Student: The target is the Serratia regulatory protein RecX: MISYCYQHNWLDDRRFANSFIASRSRKGYGAQRIRSELMQKGVDKEIVQDALAECEIDWCEQAREIALRKFGDPLPVEWKEKAKVLRYLLYRGFFQEEIQSIYRDFAQ

The starting minibinder is: SEDWFIEEAAKFLVRFIVRYLEREPGKTSEEVAEELLEFASDLEREDDDEDRDFDREFFKEFFKYLKRRAKGKSE

Here is the predicted structure of the unmutated complex.
């Protein structure tokens, strides 16, 4: 089997993943997109999952901050404009629950 | 390989729009489809090349919705 070749690069891949997560989150990308981009770069799925789980990024707050910057404060409540906010955040790779928390916060 | 999250995101967006529009009392499935089409037309006017993969998956899900609606009306 070929699995022995991957053991020697584990720490380097983890450091790369951590740096990539930090960089992409600052550019307003969500965890789903960052996960996909890391996997496309050949980082092992378990390393990517662990790096994302151990990062201390508040993805809900990130989604809110990026949405407010793009669409303004307060965020729109009309269905067509809400759909544009949802499209934008989904494309940037935020999870459905992270996006939905933005509008629930307004209702509370 | 392709970005699987784009396909899942497009599915969710279509479902969100449909569910949101269907909650309005008295709105017909034809009206829902028309408003979804209008939203899709707005997407085509966007200028970012990165959005094209998302828009393609969105249109696939949109056409699946239209097929289900047409099948339901024919019966």
């Amino acid at each position: 089997m070929i699995s022995y070749c991957y053991q020697h690069n584990w720490l380097d891949d983890r450091r790369f993943a951590n740096s990539f997560i930090a960089s992409r989150s600052r550019k307003g990308y969500g965890a789903q997109r960052i996960r996909s981009e890391l996997m496309q770069k050949g980082v092992d799925k378990e390393i990517v999952q662990d790096a994302l789980a151990e990062c201390e990024i508040d993805w809900c707050e990130q989604a809110r901050e990026i949405a407010l910057r793009k669409f303004g404060d307060p965020l729109p409540v009309e269905w067509k404009e809400k759909a544009k906010v949802l499209r934008y955040l989904l494309y940037r790779g935020f999870f459905q629950e992270e996006i939905q928390s933005i509008y629930r916060d307004f209702a509370q | 390989s392709e970005d699987w999250f784009i396909e899942e995101a497009a599915k969710f967006l279509v479902r969100f729009i449909v569910r949101y529009l269907e909650r309005e009392p008295g709105k017909t499935s034809e009206e829902v489809a028309e408003e979804l089409l209008e939203f899709a037309s707005d997407l085509e006017r966007e200028d970012d090349d990165e959005d094209r993969d998302f828009d393609r998956e969105f249109f696939k899900e949109f056409f699946k919705y239209l097929k289900r609606r047409a099948k339901g009306k024919s019966e």

How does it sit?

Tutor: Its first helix lays hydrophobic side chains against target Trp79, Ala83, Leu86 and Leu90. The other two add packing and salt bridges, notably around target Arg87. All structures and outcomes here are computed, with no experimental confirmation.

Student: This design is our reference, and each round changes the best so far. Should I prioritize Trp4→Glu + Phe16→Met + Leu21→Ala?

Tutor: No particular reason; predicted binding is about unchanged. Met16 keeps target Leu86 and trades Ala83 for Phe106, Ala21 still reaches target Trp79, and the removed Trp4 only grazes the target.

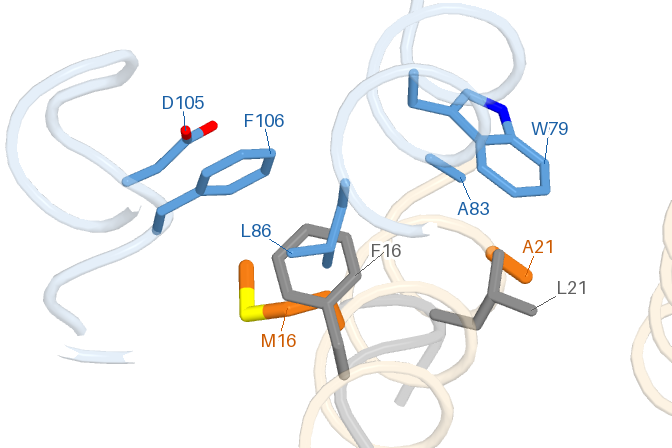
Phe16→Met + Leu21→Ala near target Trp79, Leu86 and Phe106, with old side chains gray, new ones orange and target residues blue. Dashes in these pictures mark polar contacts in a single prediction; the description keeps to bonds found in a majority of the models.

Student: Would Glu50→Pro hurt the binder's grip?

Tutor: No, modelled binding holds steady. Proline gives up contacts with target Arg33 and Tyr91, but binder Asp51 and Asp49 pick up those residues, perhaps compensating.

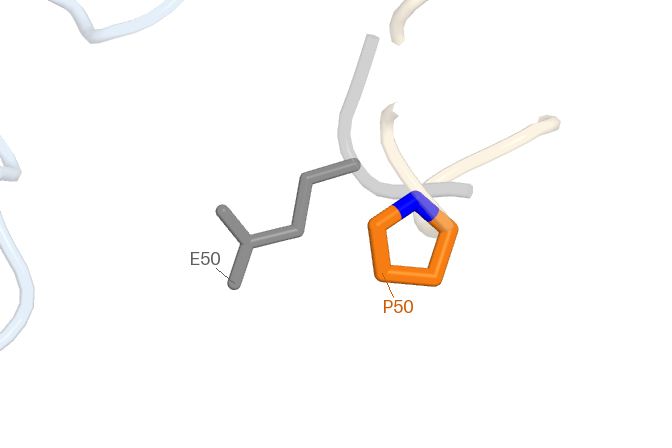
Glu50→Pro, with the old binder laid onto the new pose.

Student: Does Tyr20→Gln + Phe39→Tyr improve recognition?

Tutor: No, predicted recognition is unaffected. Gln20 still meets target Trp79. Tyr39 leaves that ring and hydrogen-bonds to target Lys80's backbone, while the pose shifts and binder Glu38 loses its salt bridge.

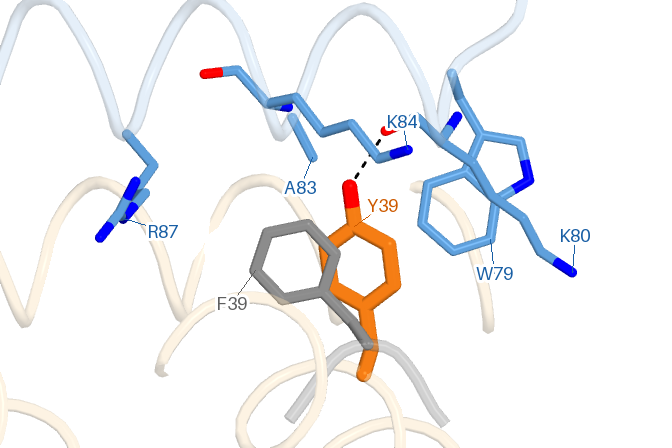
Phe39→Tyr among target Trp79, Lys80 and Ala83.

Student: Does Phe5→Asn + Phe54→Val + Asp55→Tyr help or hurt?

Tutor: Neither, by prediction. Asn5 loses most of the ring's packing, and positions 54 and 55 release target Arg87. The binder shifts, bringing its Trp4 onto target Gln32, Arg33 and Tyr91, possibly as a substitute.

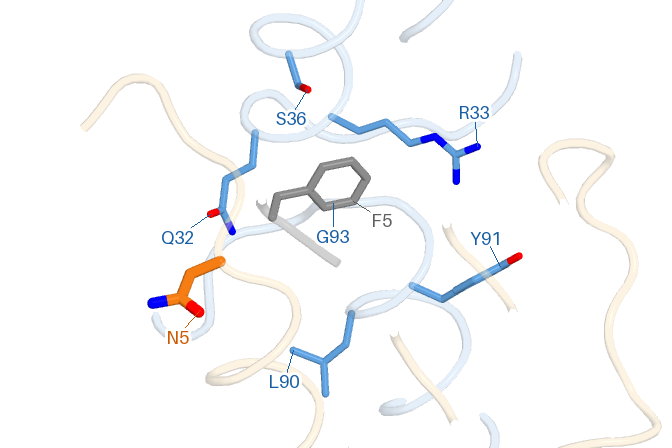
Phe5→Asn near target Gln32, Arg33 and Gly93.

Student: Is Glu50→Tyr predicted to bind more strongly?

Tutor: No, it appears comparable. Tyrosine drops the contacts with target Arg33 and Tyr91 and only brushes Arg87, so Glu50 seems dispensable in this design.

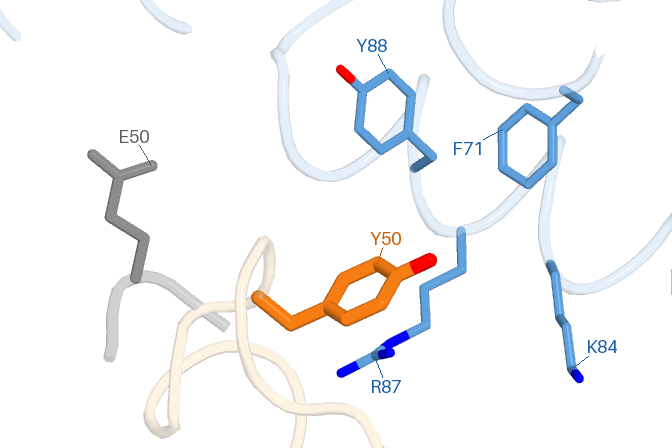
Glu50→Tyr near target Arg87 and Tyr88, with the old binder superimposed.

Student: Should I prioritize Glu2→Leu + Glu46→Arg?

Tutor: The prediction gives no reason to; binding stays similar. Leu2 gains packing on target Gln40 and a backbone hydrogen bond to Ser36, while the previously unengaged position 46 puts positive charge beside target Arg87. These may cancel.

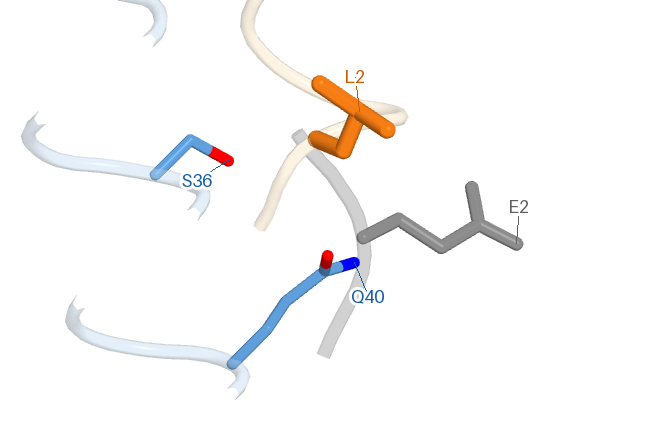
Glu2→Leu beside target Ser36 and Gln40, with the old binder overlaid.

Student: Would Phe5→Pro + Glu46→Val weaken the grip?

Tutor: No, it is expected to hold. Pro5 retains only target Gln32, and Val46 reaches target Arg87. Again the pose moves and binder Trp4 steps in, covering target Leu90 and Gly93.

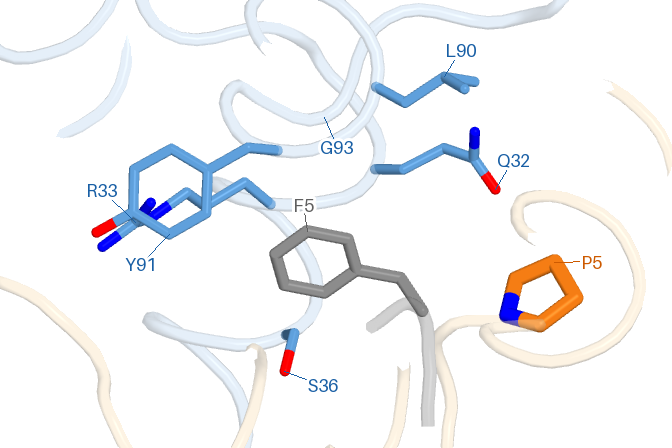
Phe5→Pro near target Gln32, Leu90 and Gly93.

Student: Does Asp42→Tyr + Glu50→Tyr improve recognition?

Tutor: No, computed recognition stays level. Position 42 goes from grazing target Lys80 to hydrogen-bonding with Glu81 and resting on Lys84, while Tyr50 again forfeits the bridge to target Arg33.

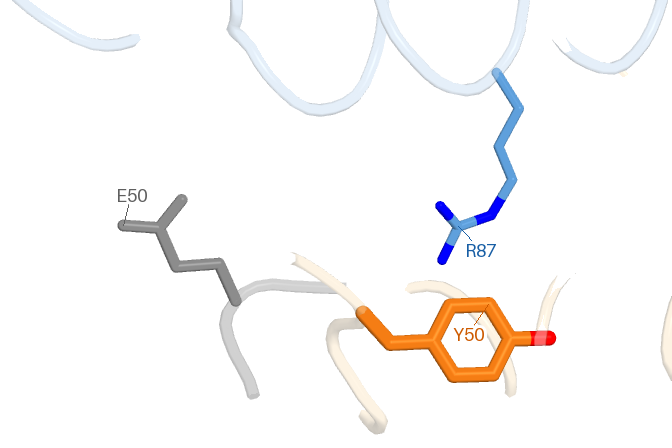
Glu50→Tyr near target Arg87, with the old binder superimposed.

Student: Does Glu46→Met + Asp51→Gly + Phe54→Asn help or hurt?

Tutor: Neither, in the model. Gly51 and Asn54 let go of target Arg87, but Met46 settles against it and target Lys84 and Tyr88, plausibly offsetting the loss.

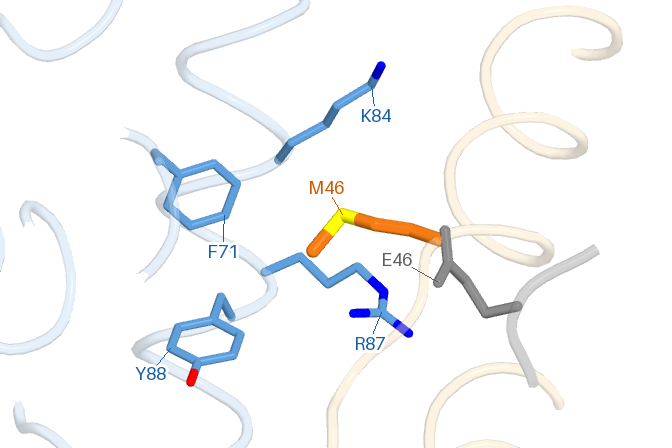
Glu46→Met against target Lys84, Arg87 and Tyr88.

Student: Is Glu46→Asp predicted to bind more strongly?

Tutor: No, about equally. The shorter acid gains a salt bridge to target Arg87, which already pairs with binder Asp51 and Asp55; another partner may add little.

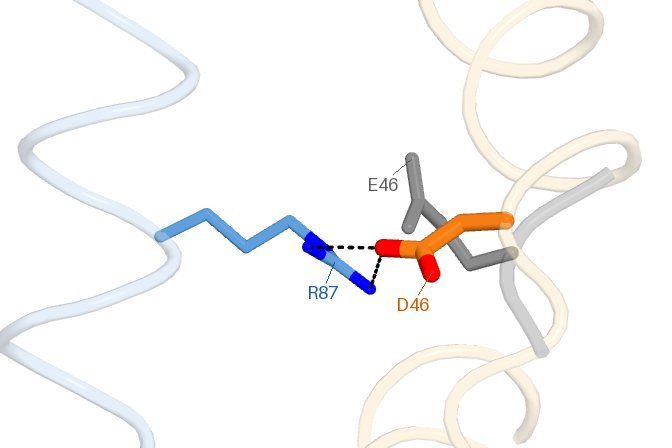
Glu46→Asp beside target Arg87.

Student: Should I prioritize Asp51→Ser?

Tutor: Yes; predicted binding rises greatly, and this becomes the reference. Serine replaces the salt bridge to target Arg87 with a hydrogen bond and nestles against Tyr91. Binder Glu50 now hydrogen-bonds to target Tyr29 and pairs with Arg92. A small, neutral side chain probably lets this acidic stretch seat better.

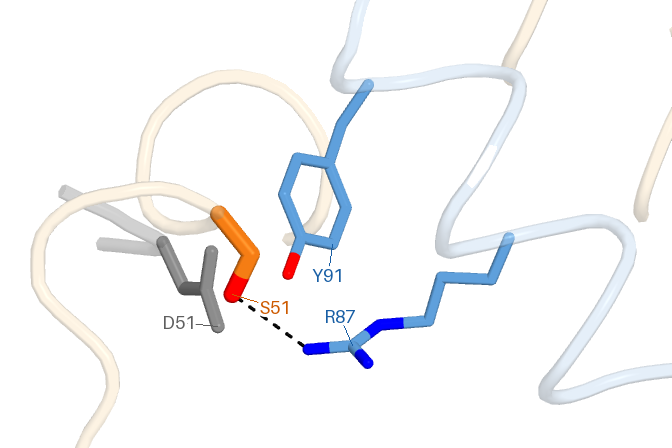
Asp51→Ser beside target Arg87 and Tyr91.

Student: Would Phe12→Asn + Ile17→Met + Phe54→Ile hurt the grip?

Tutor: Yes, modelled binding weakens, so the reference stays. Asn12 hydrogen-bonds to target Gln96 but abandons Leu86 and Leu90. Met17 keeps its partners, Ile54 loses target Arg87, and binder Glu50 leaves target Tyr29. Lost hydrophobic packing is a likely cause, though no change is isolated.

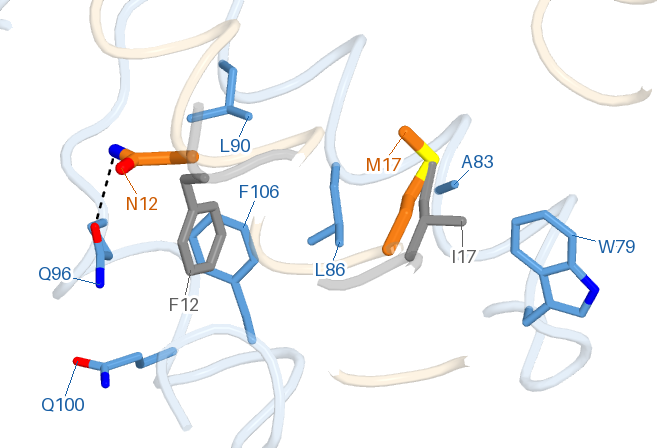
Phe12→Asn + Ile17→Met near target Trp79, Leu86, Leu90 and Gln96.

Student: Does Glu50→Pro improve recognition on this reference?

Tutor: No, predicted recognition worsens sharply. Proline keeps target Tyr91 but cannot bond to Tyr29 or Arg92, and binder Ser51 loses its hydrogen bond to target Arg87. A change tolerated earlier is now costly, apparently because Glu50 has acquired a different job alongside Ser51.

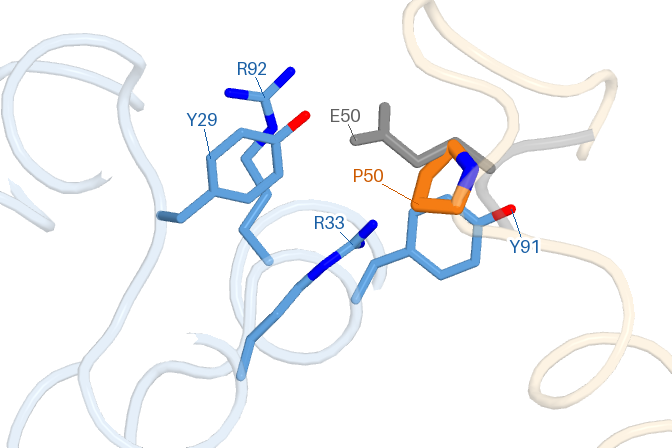
Glu50→Pro near target Tyr29, Tyr91 and Arg92.

Student: Does Glu35→Gln + Gly72→Glu help or hurt?

Tutor: It helps, by prediction, and both join the reference. Gln35 lies against target Trp79 as glutamate does, and position 72 remains unengaged. Binder Asp42 gains salt bridges to target Lys80 and Lys84, which may explain the gain, though neither change's own contacts do.

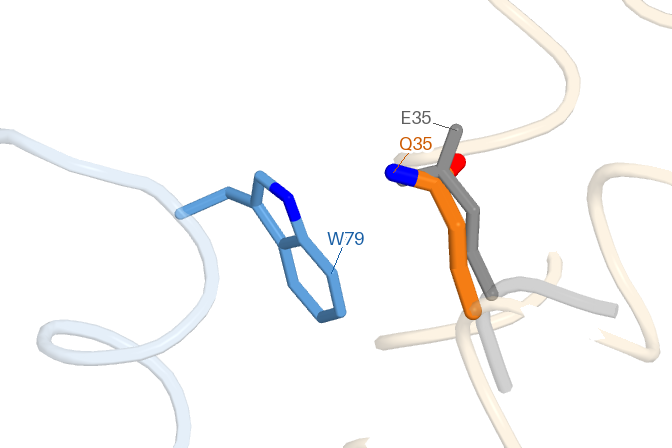
Glu35→Gln against target Trp79.

Student: Is Glu2→Asp + Val14→Leu + Phe16→Met predicted to bind more strongly?

Tutor: Yes, and all three carry forward. Flexible Met16 keeps target Leu86 and Phe106 and adds Ala107, while binder Tyr20 gains target Phe106. Asp2 sheds packing and a salt bridge to target Lys45; position 14 has no steady contact either way. Closer packing around Phe106 may help, but Met16 also appears in the neutral first round, so it cannot take sole credit.

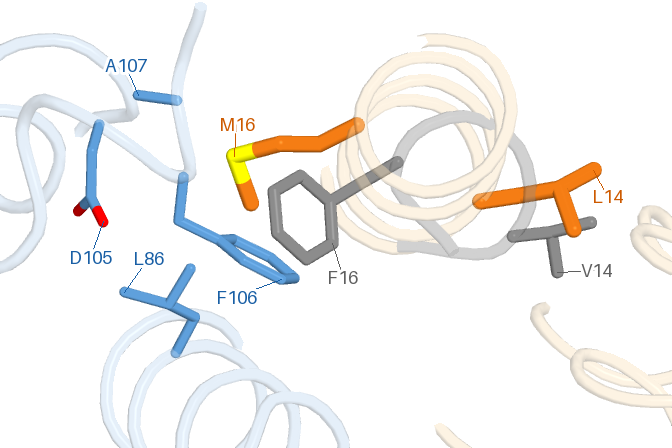
Phe16→Met + Val14→Leu, with target Leu86, Phe106 and Ala107.

Student: Should I prioritize Asp2→Glu + Phe39→Leu + Phe54→Gln?

Tutor: No, deprioritize it; predicted binding falls steeply. Glu2 gains a salt bridge to target Arg33, but Leu39 loses target Lys84, and Gln54 loses target Arg87 and Leu90. The two rings probably supply broad packing in this reference, although their shares cannot be separated.

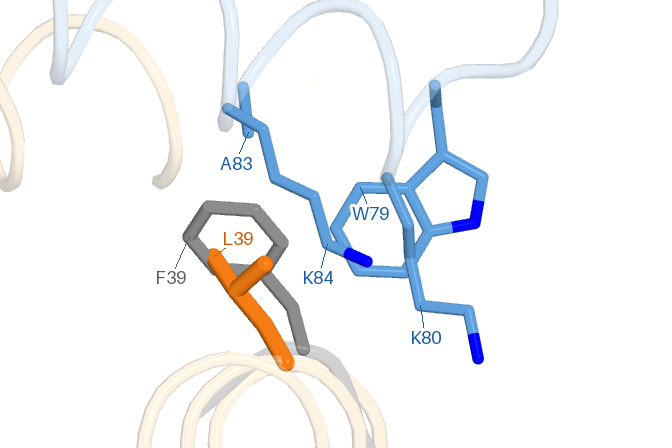
Phe39→Leu among target Trp79, Lys80, Ala83 and Lys84.

Student: Would Leu43→Pro + Ser51→Lys hurt the grip?

Tutor: Yes, modelled binding is far weaker. Pro43 loses target Arg87 and may distort the second helix. Lys51 packs against target Tyr88 and Tyr91, but replaces the hydrogen bond to Arg87 with a like charge. Either change could be responsible.

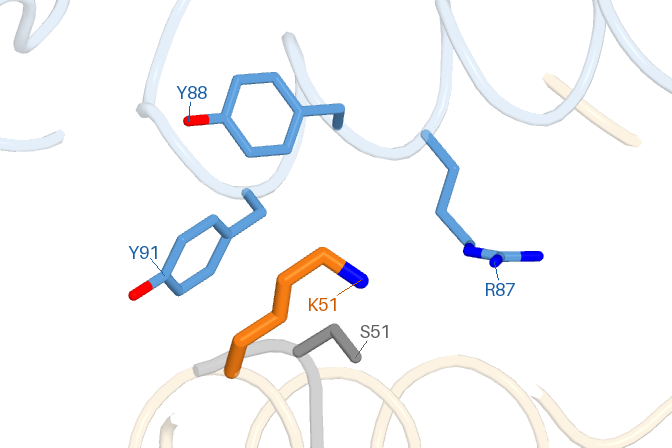
Ser51→Lys near target Arg87, Tyr88 and Tyr91.

Student: Which design comes out best?

Tutor: The one carrying Glu2→Asp + Val14→Leu + Phe16→Met + Glu35→Gln + Asp51→Ser + Gly72→Glu. It has a confidently modelled interface and is predicted to bind far better than the start.

Its sequence is: SDDWFIEEAAKFLLRMIVRYLEREPGKTSEEVAEQLLEFASDLEREDDDESRDFDREFFKEFFKYLKRRAKEKSE

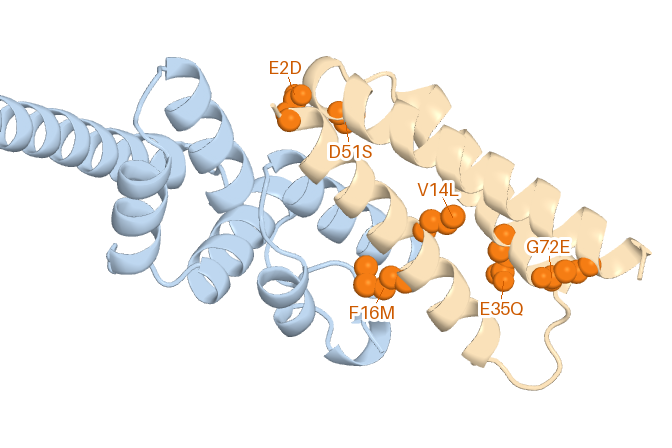
The final complex, with the target pale blue, the binder pale orange and changed side chains as orange spheres.

Student: What does this target want from a binder?

Tutor: The predictions favor a hydrophobic face, with binder Phe12, Leu13, Met16, Ile17 and Tyr20 covering target Trp79, Ala83, Leu86, Leu90 and Phe106, flanked by rings at binder positions 39 and 54. They favor acids at binder positions 38, 42, 46 and 55 facing target Lys80, Lys84 and Arg87, though an extra salt bridge alone need not help. The clearest preference is small, polar Ser51 beside target Arg87 and Tyr91, with binder Glu50 reaching target Tyr29 and Arg92.

Once that arrangement forms, avoid proline at binder position 50. Judging from combined changes, also avoid proline at 43, lysine at 51, and giving up the rings at 12, 39 and 54. What the starting design tolerates may be costly in one predicted to fit better.